Designing a minibinder for 5-formyltetrahydrofolate cyclo-ligase

The target is 5-formyltetrahydrofolate cyclo-ligase from Clostridium.

Target sequence: MKDKDRIRKIIKNKRSSLNKIDKEIKDENIFNKVIESKIYKKSKAIFIYVSFNGEVDTHRIIKYSLNNGKIVCVPKVISNSKYMNAVKINSFEELIKGTYGILEPKDSCELVDKKDIDLVLIPGMAFDKEGRRIGYGGGFYDVFLRKIEDKVPKVALAYKFQILNSIPYEEHDISVDRIISD

Starting binder sequence: DLLSSSEAESLLREYDRAFYSGDSSTYFSPAGRRMRTEEMMDDLSPEQREQFLALIEEHDERRRRQ

Here is the predicted structure of the unmutated complex.
Amino acid sequence: MKDKDRIRKIIKNKRSSLNKIDKEIKDENIFNKVIESKIYKKSKAIFIYVSFNGEVDTHRIIKYSLNNGKIVCVPKVISNSKYMNAVKINSFEELIKGTYGILEPKDSCELVDKKDIDLVLIPGMAFDKEGRRIGYGGGFYDVFLRKIEDKVPKVALAYKFQILNSIPYEEHDISVDRIISD
Amino acid sequence: DLLSSSEAESLLREYDRAFYSGDSSTYFSPAGRRMRTEEMMDDLSPEQREQFLALIEEHDERRRRQ
């Protein structure tokens, strides 16, 4: 627990030190790798986080996916729980600015059955080269990923400085299948 | 029918780029590596899959020695 929190603080500081130009270059590199990958091209219904602050940008991936006829689902936390729904959006404008400027899907947006998702793109604070992940501390993605079939690719987007030689992990932590970085 | 020499070489190069000689921007868990390898075999017949699995096993052994 304390080791995970220490790593979160270190990575948070590194992300906040990333200047705008460097971030844009890194985000462009990751974007191109995502859209050019076979797993992305084959996907019909993606689940993707809506990036906030220093996270790898997903707004461009969301817009591109919608423009290319994919079903795009984003997370929405179920009130007073650690569970998240997959919520379909038909346009980027259905993401509404909420508290602290975080974009959230409208309440009227359609829920999607998790079994219909065929690609998952997720965030994290830190990863190792074996696909282990340190999240933000709430366990939301660990709970969500347990409901996703093993055959569905679980892909993390991360900057290289978030990929460490080793991280603390527990048996119940869910690993990702692939990490795409800059 | 088995893979031709050029088809086998092409698949092995893709395999090597994915897991050994490619850029360091993509990392695979053990499960993810199996998924990616299976993807390379999507269009292969059962005989071609067996052939390719033998080729990558030999290739992996060579890389471990390096």
């Amino acid at each position: 627990m304390k080791d995970k929190d220490r790593i979160r603080k270190i990575i948070k500081n590194k992300r906040s030190s990333l200047n705008k130009i460097d971030k844009e270059i890194k985000d462009e590199n990751i974007f191109n790798k995502v859209i050019e990958s076979k797993i992305y091209k084959k996907s019909k219904a993606i689940f993707i986080y809506v990036s906030f602050n220093g996270e790898v940008d997903t707004h461009r991936i969301i817009k591109y996916s919608l423009n290319n006829g994919k079903i795009v689902c984003v997370p929405k936390v179920i009130s007073n729980s650690k569970y998240m729904n997959a919520v379909k959006i038909n346009s980027f404008e259905e993401l509404i600015k909420g508290t602290y400027g975080i974009l959230e899907p409208k309440d009227s947006c359609e829920l999607v059955d998790k079994k219909d998702i065929d690609l998952v793109l997720i965030p994290g604070m830190a990863f190792d080269k074996e696909g282990r992940r340190i999240g933000y501390g709430g366990g939301f993605y660990d709970v969500f990923l347990r409901k996703i079939e093993d055959k569905v690719p679980k892909v993390a987007l991360a900057y290289k400085f978030q990929i460490l030689n080793s991280i603390p992990y527990e048996e119940h932590d869910i690993s990702v299948d692939r990490i795409i970085s800059d | 029918d088995l893979l031709s020499s050029s088809e086998a070489e092409s698949l092995l190069r893709e395999y090597d780029r994915a897991f050994y000689s490619g850029d360091s921007s993509t990392y695979f868990s053990p499960a993810g590596r199996r998924m990616r390898t299976e993807e390379m075999m999507d269009d292969l017949s059962p005989e071609q899959r067996e052939q390719f699995l033998a080729l990558i096993e030999e290739h992996d052994e060579r890389r471990r020695r390096q």

Nothing here is measured in an experiment: all structures and binding outcomes are computed predictions.

Q: Would you keep or drop a candidate with the binder mutations S25→N and E39→D? Loop residue S25 hydrogen-bonds to target K33 and S181, while E39, in the second helix, rests against target K38.

A: Drop it; predicted binding suffers badly, and the starting design remains the running best. No reliable bound arrangement emerges. The shorter aspartate may reach the target less well, but its effect cannot be separated from the asparagine's.

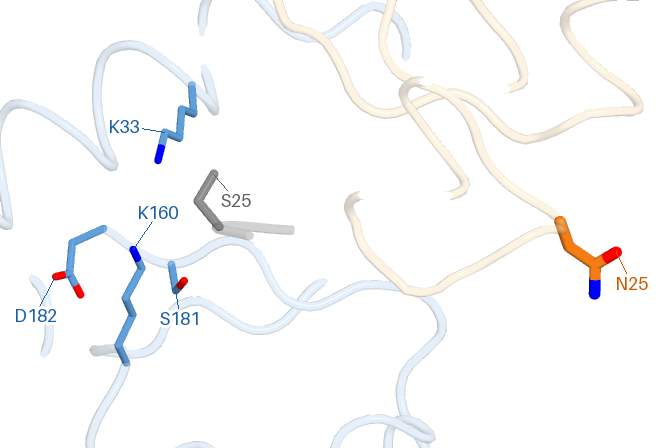
S25→N overlaid on the earlier pose near target K33, K160, S181 and D182, with the old side chain gray, the new one orange and target residues blue. Dashes in these pictures mark polar contacts in a single prediction; the discussion ignores those that don't recur across predictions.

Q: How do S25→W and Y27→H affect this binder compared with the running best? S25 bonds to target K33 and S181. Y27, on the binder's strand, lies against target K129, I163 and I179 and pairs with the backbone of I179.

A: The candidate is predicted to underperform by a wide margin, and its placement is uncertain. Histidine may cover the target's isoleucines poorly, or tryptophan may crowd the loop.

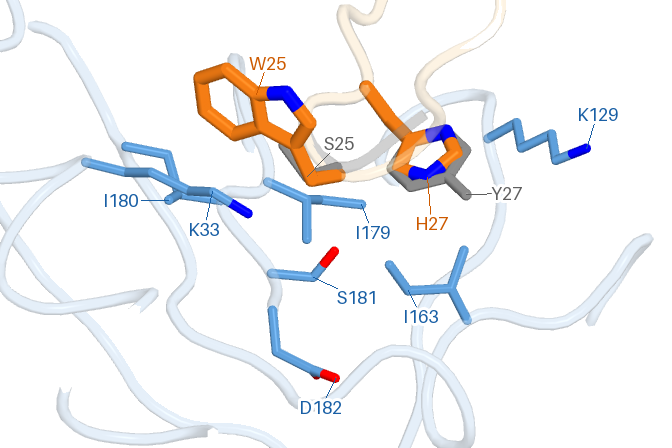
Y27→H and S25→W with target K33, K129, I163, I179 and S181.

Q: Could you check whether Y27→E, F28→W and R36→W give the target a stronger partner? Y27 covers target I163 and I179, its strand neighbor F28 leans on target R178, and R36 in the second helix puts a positive charge near that same arginine.

A: No, a much weaker one is predicted, with no dependable pose. A charged glutamate against hydrophobic side chains is a plausible cause, though either tryptophan could contribute.

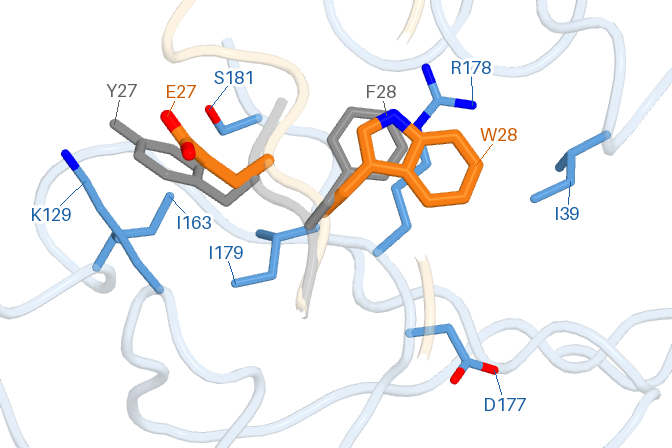
Y27→E and F28→W with target K129, I163, R178 and I179.

Q: What do A31→K and R36→F, both in the second helix, do to affinity? A31 only grazes target D177, and R36 sits near the like-charged target R178.

A: Predicted affinity increases, and both mutations enter the running best. K31 forms a salt bridge with target D177 and lies along target D150, hydrogen-bonding to its backbone, despite the nearby positive charge of target K154. F36 just brushes target R178, and binder M35 gains contact with target P153. The gain may come from the new charge pair, from relieving arginine repulsion, or from both.

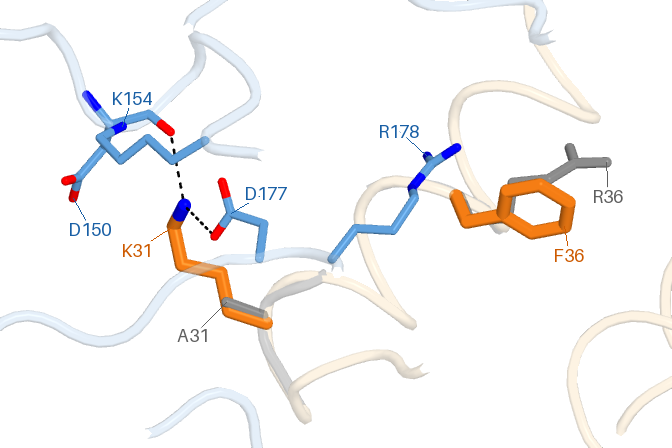
A31→K and R36→F with target D150, K154, D177 and R178.

Q: Would you keep or drop D23→Y, S25→M and P30→K? In the loop, D23 skims target K160 and S25 bonds to target K33 and S181. P30, in the second helix, lightly touches target E130.

A: Drop them; modelled binding suffers. Y23 and K30 find no lasting partner. M25 keeps its backbone bonds to target S181 but trades target K33 for K160 and D182, while binder S29 loses part of its hold on target D177. The new packing perhaps fails to repay the lost hydrogen bonds.

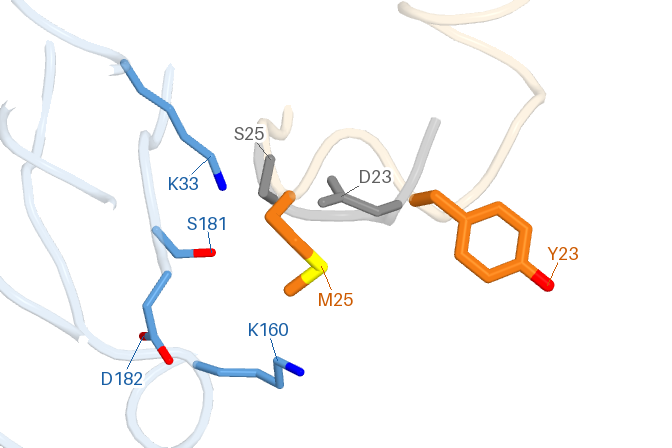
S25→M and D23→Y with target K33, K160, S181 and D182.

Q: Evaluate the loop mutations G22→E, D23→A and S25→A against the running best. G22 has no stable target contact, D23 skims target K160, and S25 bonds to target K33 and S181.

A: This candidate is predicted to outperform the running best and replaces it. Neither E22 nor A23 holds the target steadily. A25 gives up the serine's contact with target K33 but keeps the backbone bonds to target S181, and the backbone of binder S24 now bonds to K33. The loop may settle more favorably, although no single mutation can take the credit.

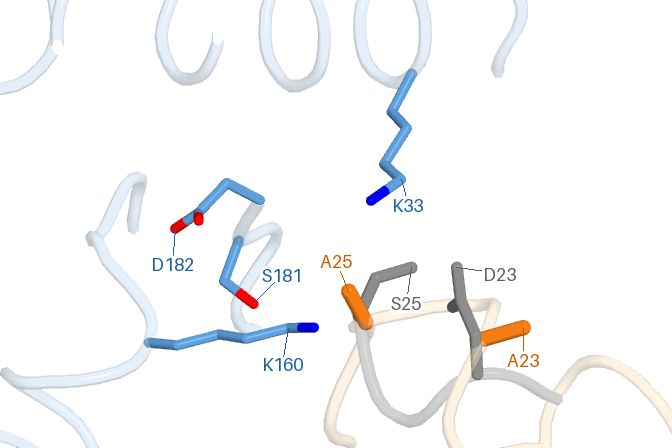
S25→A and D23→A with target K33, K160, S181 and D182.

Q: Do K31→M, M35→D and F36→N, all in the second helix, make a stronger partner? K31 engages target D150 and D177, M35 nestles against target P153 and D177, and F36 brushes target R178.

A: No, the prediction is a far weaker one, without a trustworthy pose. Removing a positive charge and adding a negative one beside target D177 probably turns attraction into repulsion.

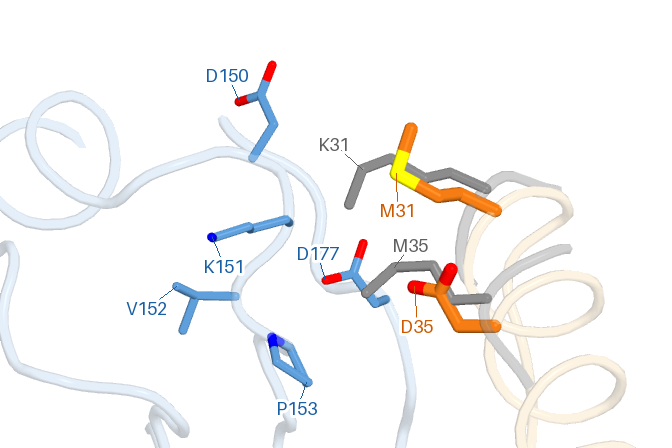
K31→M and M35→D with target D150, K151, P153 and D177.

Q: Evaluate the effect of E22→A and K31→A on affinity. Loop residue E22 has no regular partner, while K31 reaches from its helix to target D150 and D177.

A: Computed affinity decreases sharply. A22 stays free of steady contact, and A31 merely grazes target D177. Binder A25 now touches target K33, but binder S24 loses its bond there. Since position 22 holds nothing either way, the missing lysine is the likelier cause.

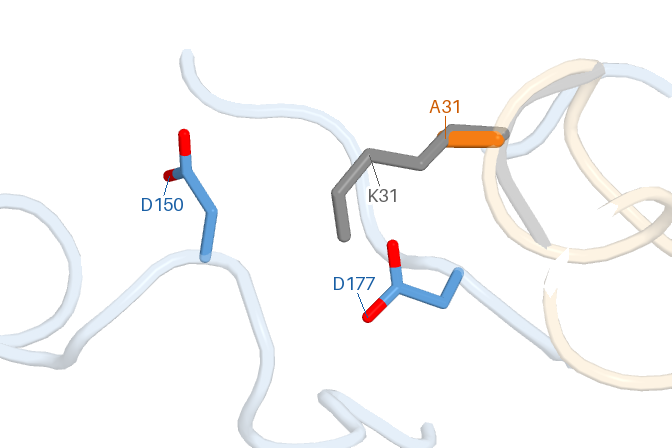
K31→A with target D150 and D177.

Q: Would you keep or drop A25→D and E39→Q? A25 bonds to target S181 through the loop backbone. In the running best, helix residue E39 forms a salt bridge with target R178 and meets target K38 through packing and a backbone hydrogen bond.

A: Drop them; binding is expected to suffer greatly. D25 gains a salt bridge with target K33, but binder S24 loses its bond to that lysine. Q39 makes only glancing contact with target K38, I39, K42 and R178. Neutralizing position 39 may cost more than the new bridge returns.

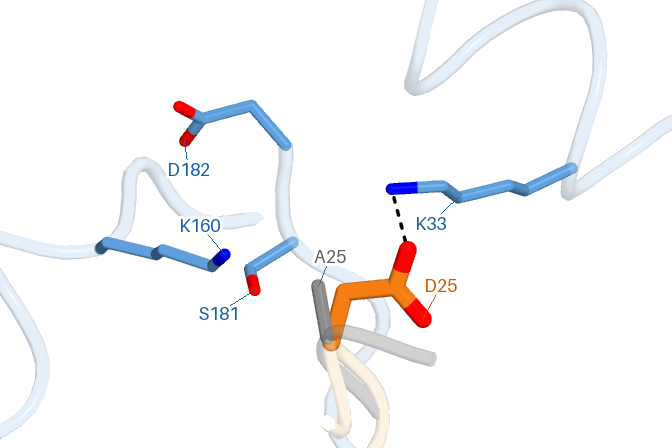
A25→D with target K33, K160, S181 and D182.

Q: How does a candidate with T26→M and E39→Y compare with the running best? T26 on the strand rests on target R178, and E39 on the helix engages target K38 and R178.

A: It is predicted to fall far short. M26 still touches target R178, while Y39 shifts to target I39 and K42, with a backbone bond to the latter. Binder E14 gains a salt bridge with target K38, but binder S29 loses its bond to target V176. Losing the charge pairing with R178 again seems a likely contributor.

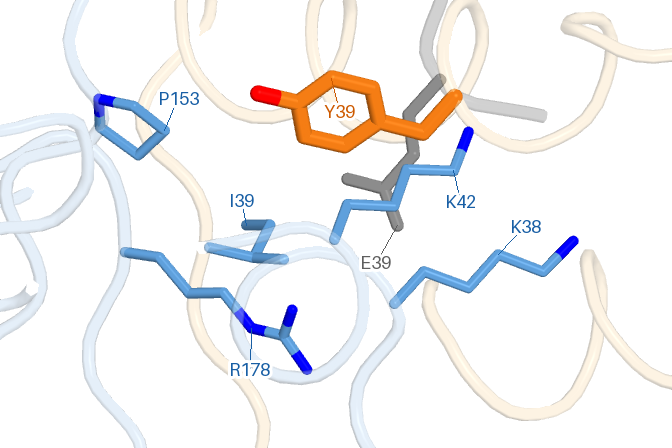
E39→Y with target K38, I39, K42 and R178.

Q: Could you check whether A25→G, F28→Y and D42→E yield a stronger partner? A25 in the loop bonds to target S181, F28 on the strand leans on target R178, and D42 in the second helix forms salt bridges with target K38 and K42.

A: No, a much weaker one is predicted. G25 and Y28 preserve the earlier contacts, while E42 pairs with target K42 but no longer K38. That modest change does not fully explain so large a drop; glycine may also loosen the loop.

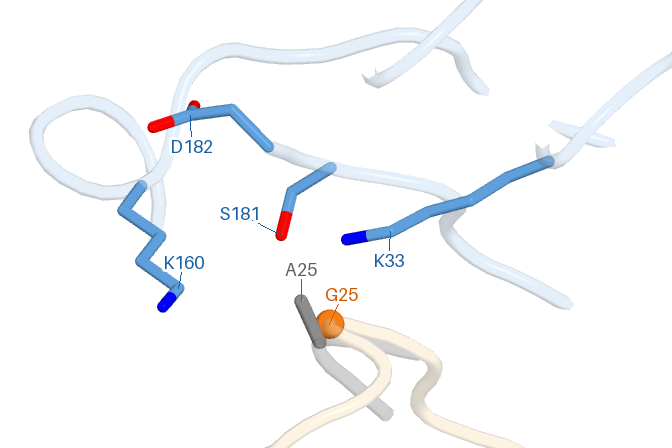
A25→G with target K33, K160, S181 and D182.

Q: What effect do A23→L and M35→G have on affinity? A23 in the loop has no settled contact, and M35 in the helix sits against target P153 and D177.

A: Predicted affinity falls steeply, and the binder cannot be placed with confidence. Glycine removes a packing side chain and tends to destabilize helices, making it the more likely culprit, though the leucine is not tested alone.

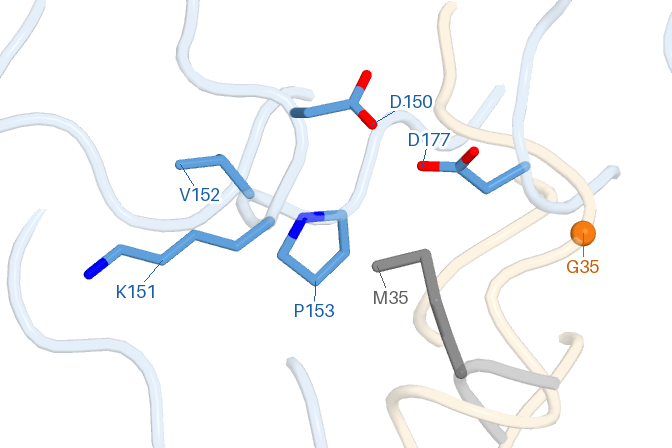
M35→G overlaid on the earlier pose, with target D150, K151, P153 and D177.

Q: Would you keep or drop Y27→F, F36→M and E39→R? Strand residue Y27 covers target K129, I163 and I179. On the helix, F36 brushes target R178 and E39 pairs with its charge.

A: Drop them; computed binding suffers severely, and no convincing complex forms. Arginine at 39 would face the positive target residues K38 and R178, so repulsion is a reasonable guess. The value of the tyrosine hydroxyl remains unknown.

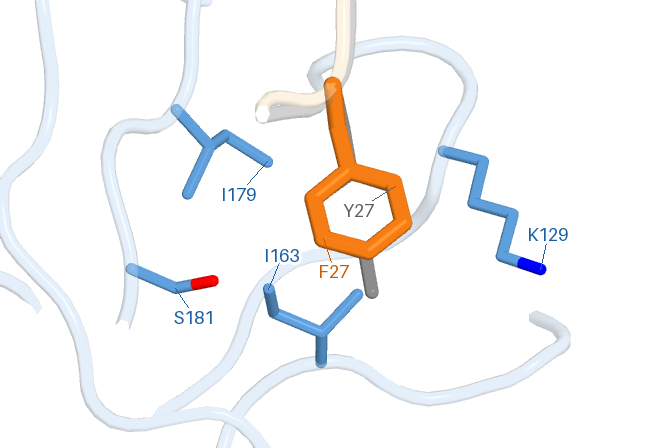
Y27→F with target K129, I163, I179 and S181.

Q: Evaluate A25→S, S29→M and D42→S against the running best. A25 bonds to target S181. S29, in the loop after the strand, hydrogen-bonds to the backbone of target V176 and D177, and helix residue D42 pairs with target K38 and K42.

A: The candidate is expected to underperform heavily. S25 adds bonds to target K160 and D182, and binder K31 and M35 add contacts with target D150 and K151, respectively. M29 spreads over target E130, G131 and V176 through I179 but loses the V176 hydrogen bond. S42 holds nothing steadily, and binder E39 loses its bridge to target R178. The added contacts apparently cannot replace the lost polar ones.

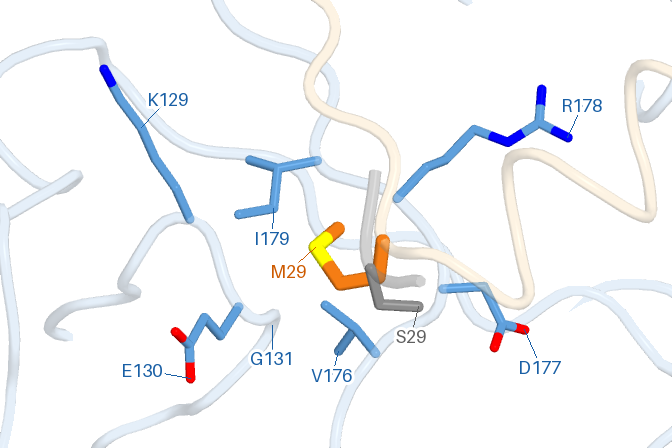
S29→M with target E130, G131 and V176 through I179.

Q: Do F28→Y, S29→L and G32→R give the target a stronger partner? F28 leans on target R178, S29 bonds to target V176 and D177, and G32 in the second helix just reaches D177.

A: No, a far weaker one in the prediction, with its position unresolved. Large side chains at 29 and 32 may keep the binder from approaching the target's backbone closely.

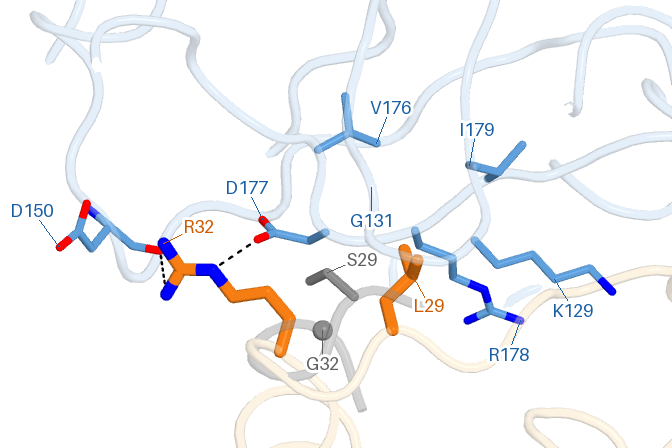
S29→L and G32→R with target D150, V176, D177 and R178.

Q: Evaluate the effect of T26→I, Y27→M and K31→D on affinity. On the strand, T26 touches target R178 and Y27 covers target K129, I163 and I179. On the helix, K31 engages target D150 and D177.

A: Modelled affinity decreases greatly, and no reliable pose is found. Aspartate at 31 would probably be repelled by the target's aspartates, and losing the aromatic ring at 27 may add to the damage.

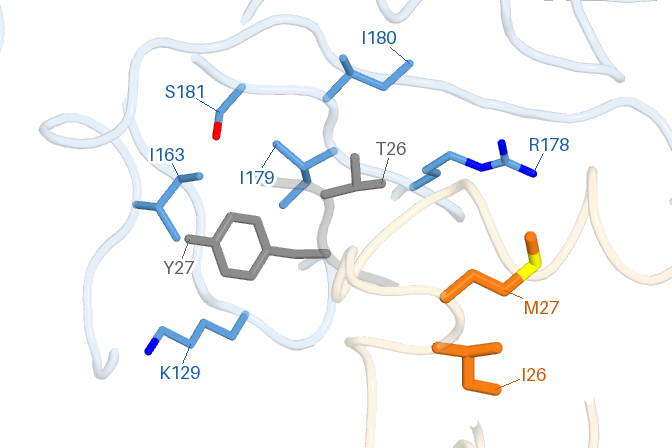
Y27→M and T26→I overlaid on the earlier pose, with target K129, I163, R178 and I179.

Q: Would you keep or drop the helix mutations M35→F and E39→Y? M35 sits against target P153 and D177, and E39 engages target K38 and R178.

A: Drop them; predicted binding suffers badly. F35 lies against target D150, K151 and D177, while binder K31 loses its packing and hydrogen bond with D150. Y39 touches target K38 and I39 but has no salt bridge to R178. The ring at 35 may displace the lysine, compounding the lost charge at 39.

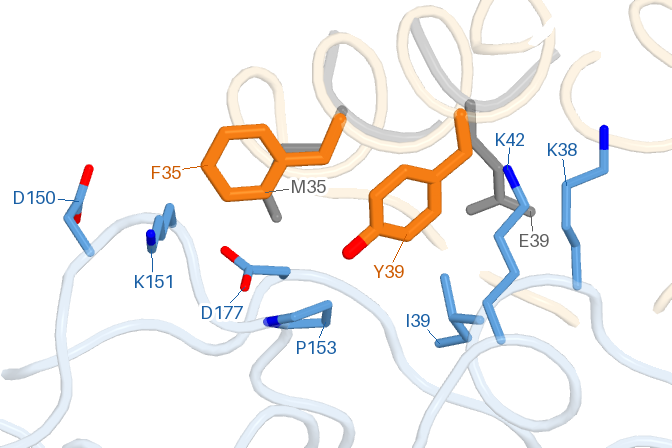
E39→Y and M35→F with target K38, I39, D150, K151 and D177.

The best design overall carries G22→E, D23→A, S25→A, A31→K and R36→F. It is predicted to bind far better than the start, with a confidently modelled interface.

Final binder sequence: DLLSSSEAESLLREYDRAFYSEASATYFSPKGRRMFTEEMMDDLSPEQREQFLALIEEHDERRRRQ

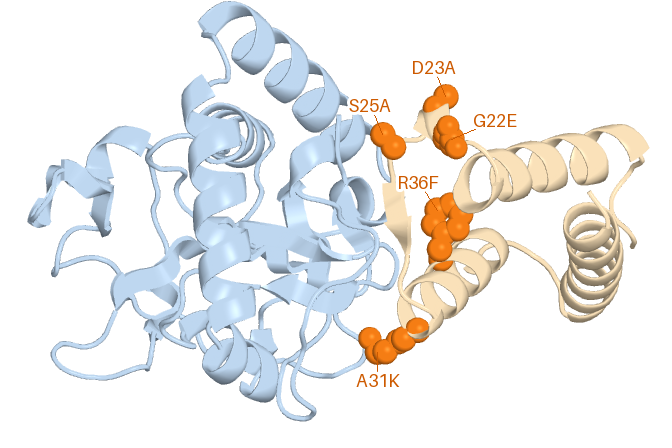
The whole final complex, with the target pale blue, the binder pale orange and side chains that differ from the start as orange spheres.

For this target, the predictions favor a binder whose backbone at positions 25, 27 and 29 pairs with target S181, I179 and D177. Along that stretch they favor alanine at 25, with the S24 backbone meeting target K33, a tyrosine ring at 27 over target I163 and I179, T26 and F28 against target R178, and a small, hydrogen-bonding serine at 29.

On the second helix, they favor complementary charges: lysine at 31 for target D150 and D177, glutamate at 39 for target R178, and aspartate at 42 for target K38 and K42. A flexible methionine at 35 lies against target P153, and a neutral phenylalanine at 36 avoids like charge near R178.

The predictions argue against removing or reversing those charges, adding bulk at 25, 29 or 32, putting histidine or glutamate at 27, and trading salt bridges for extra packing. Because every candidate combines mutations, these preferences for individual positions remain inferences.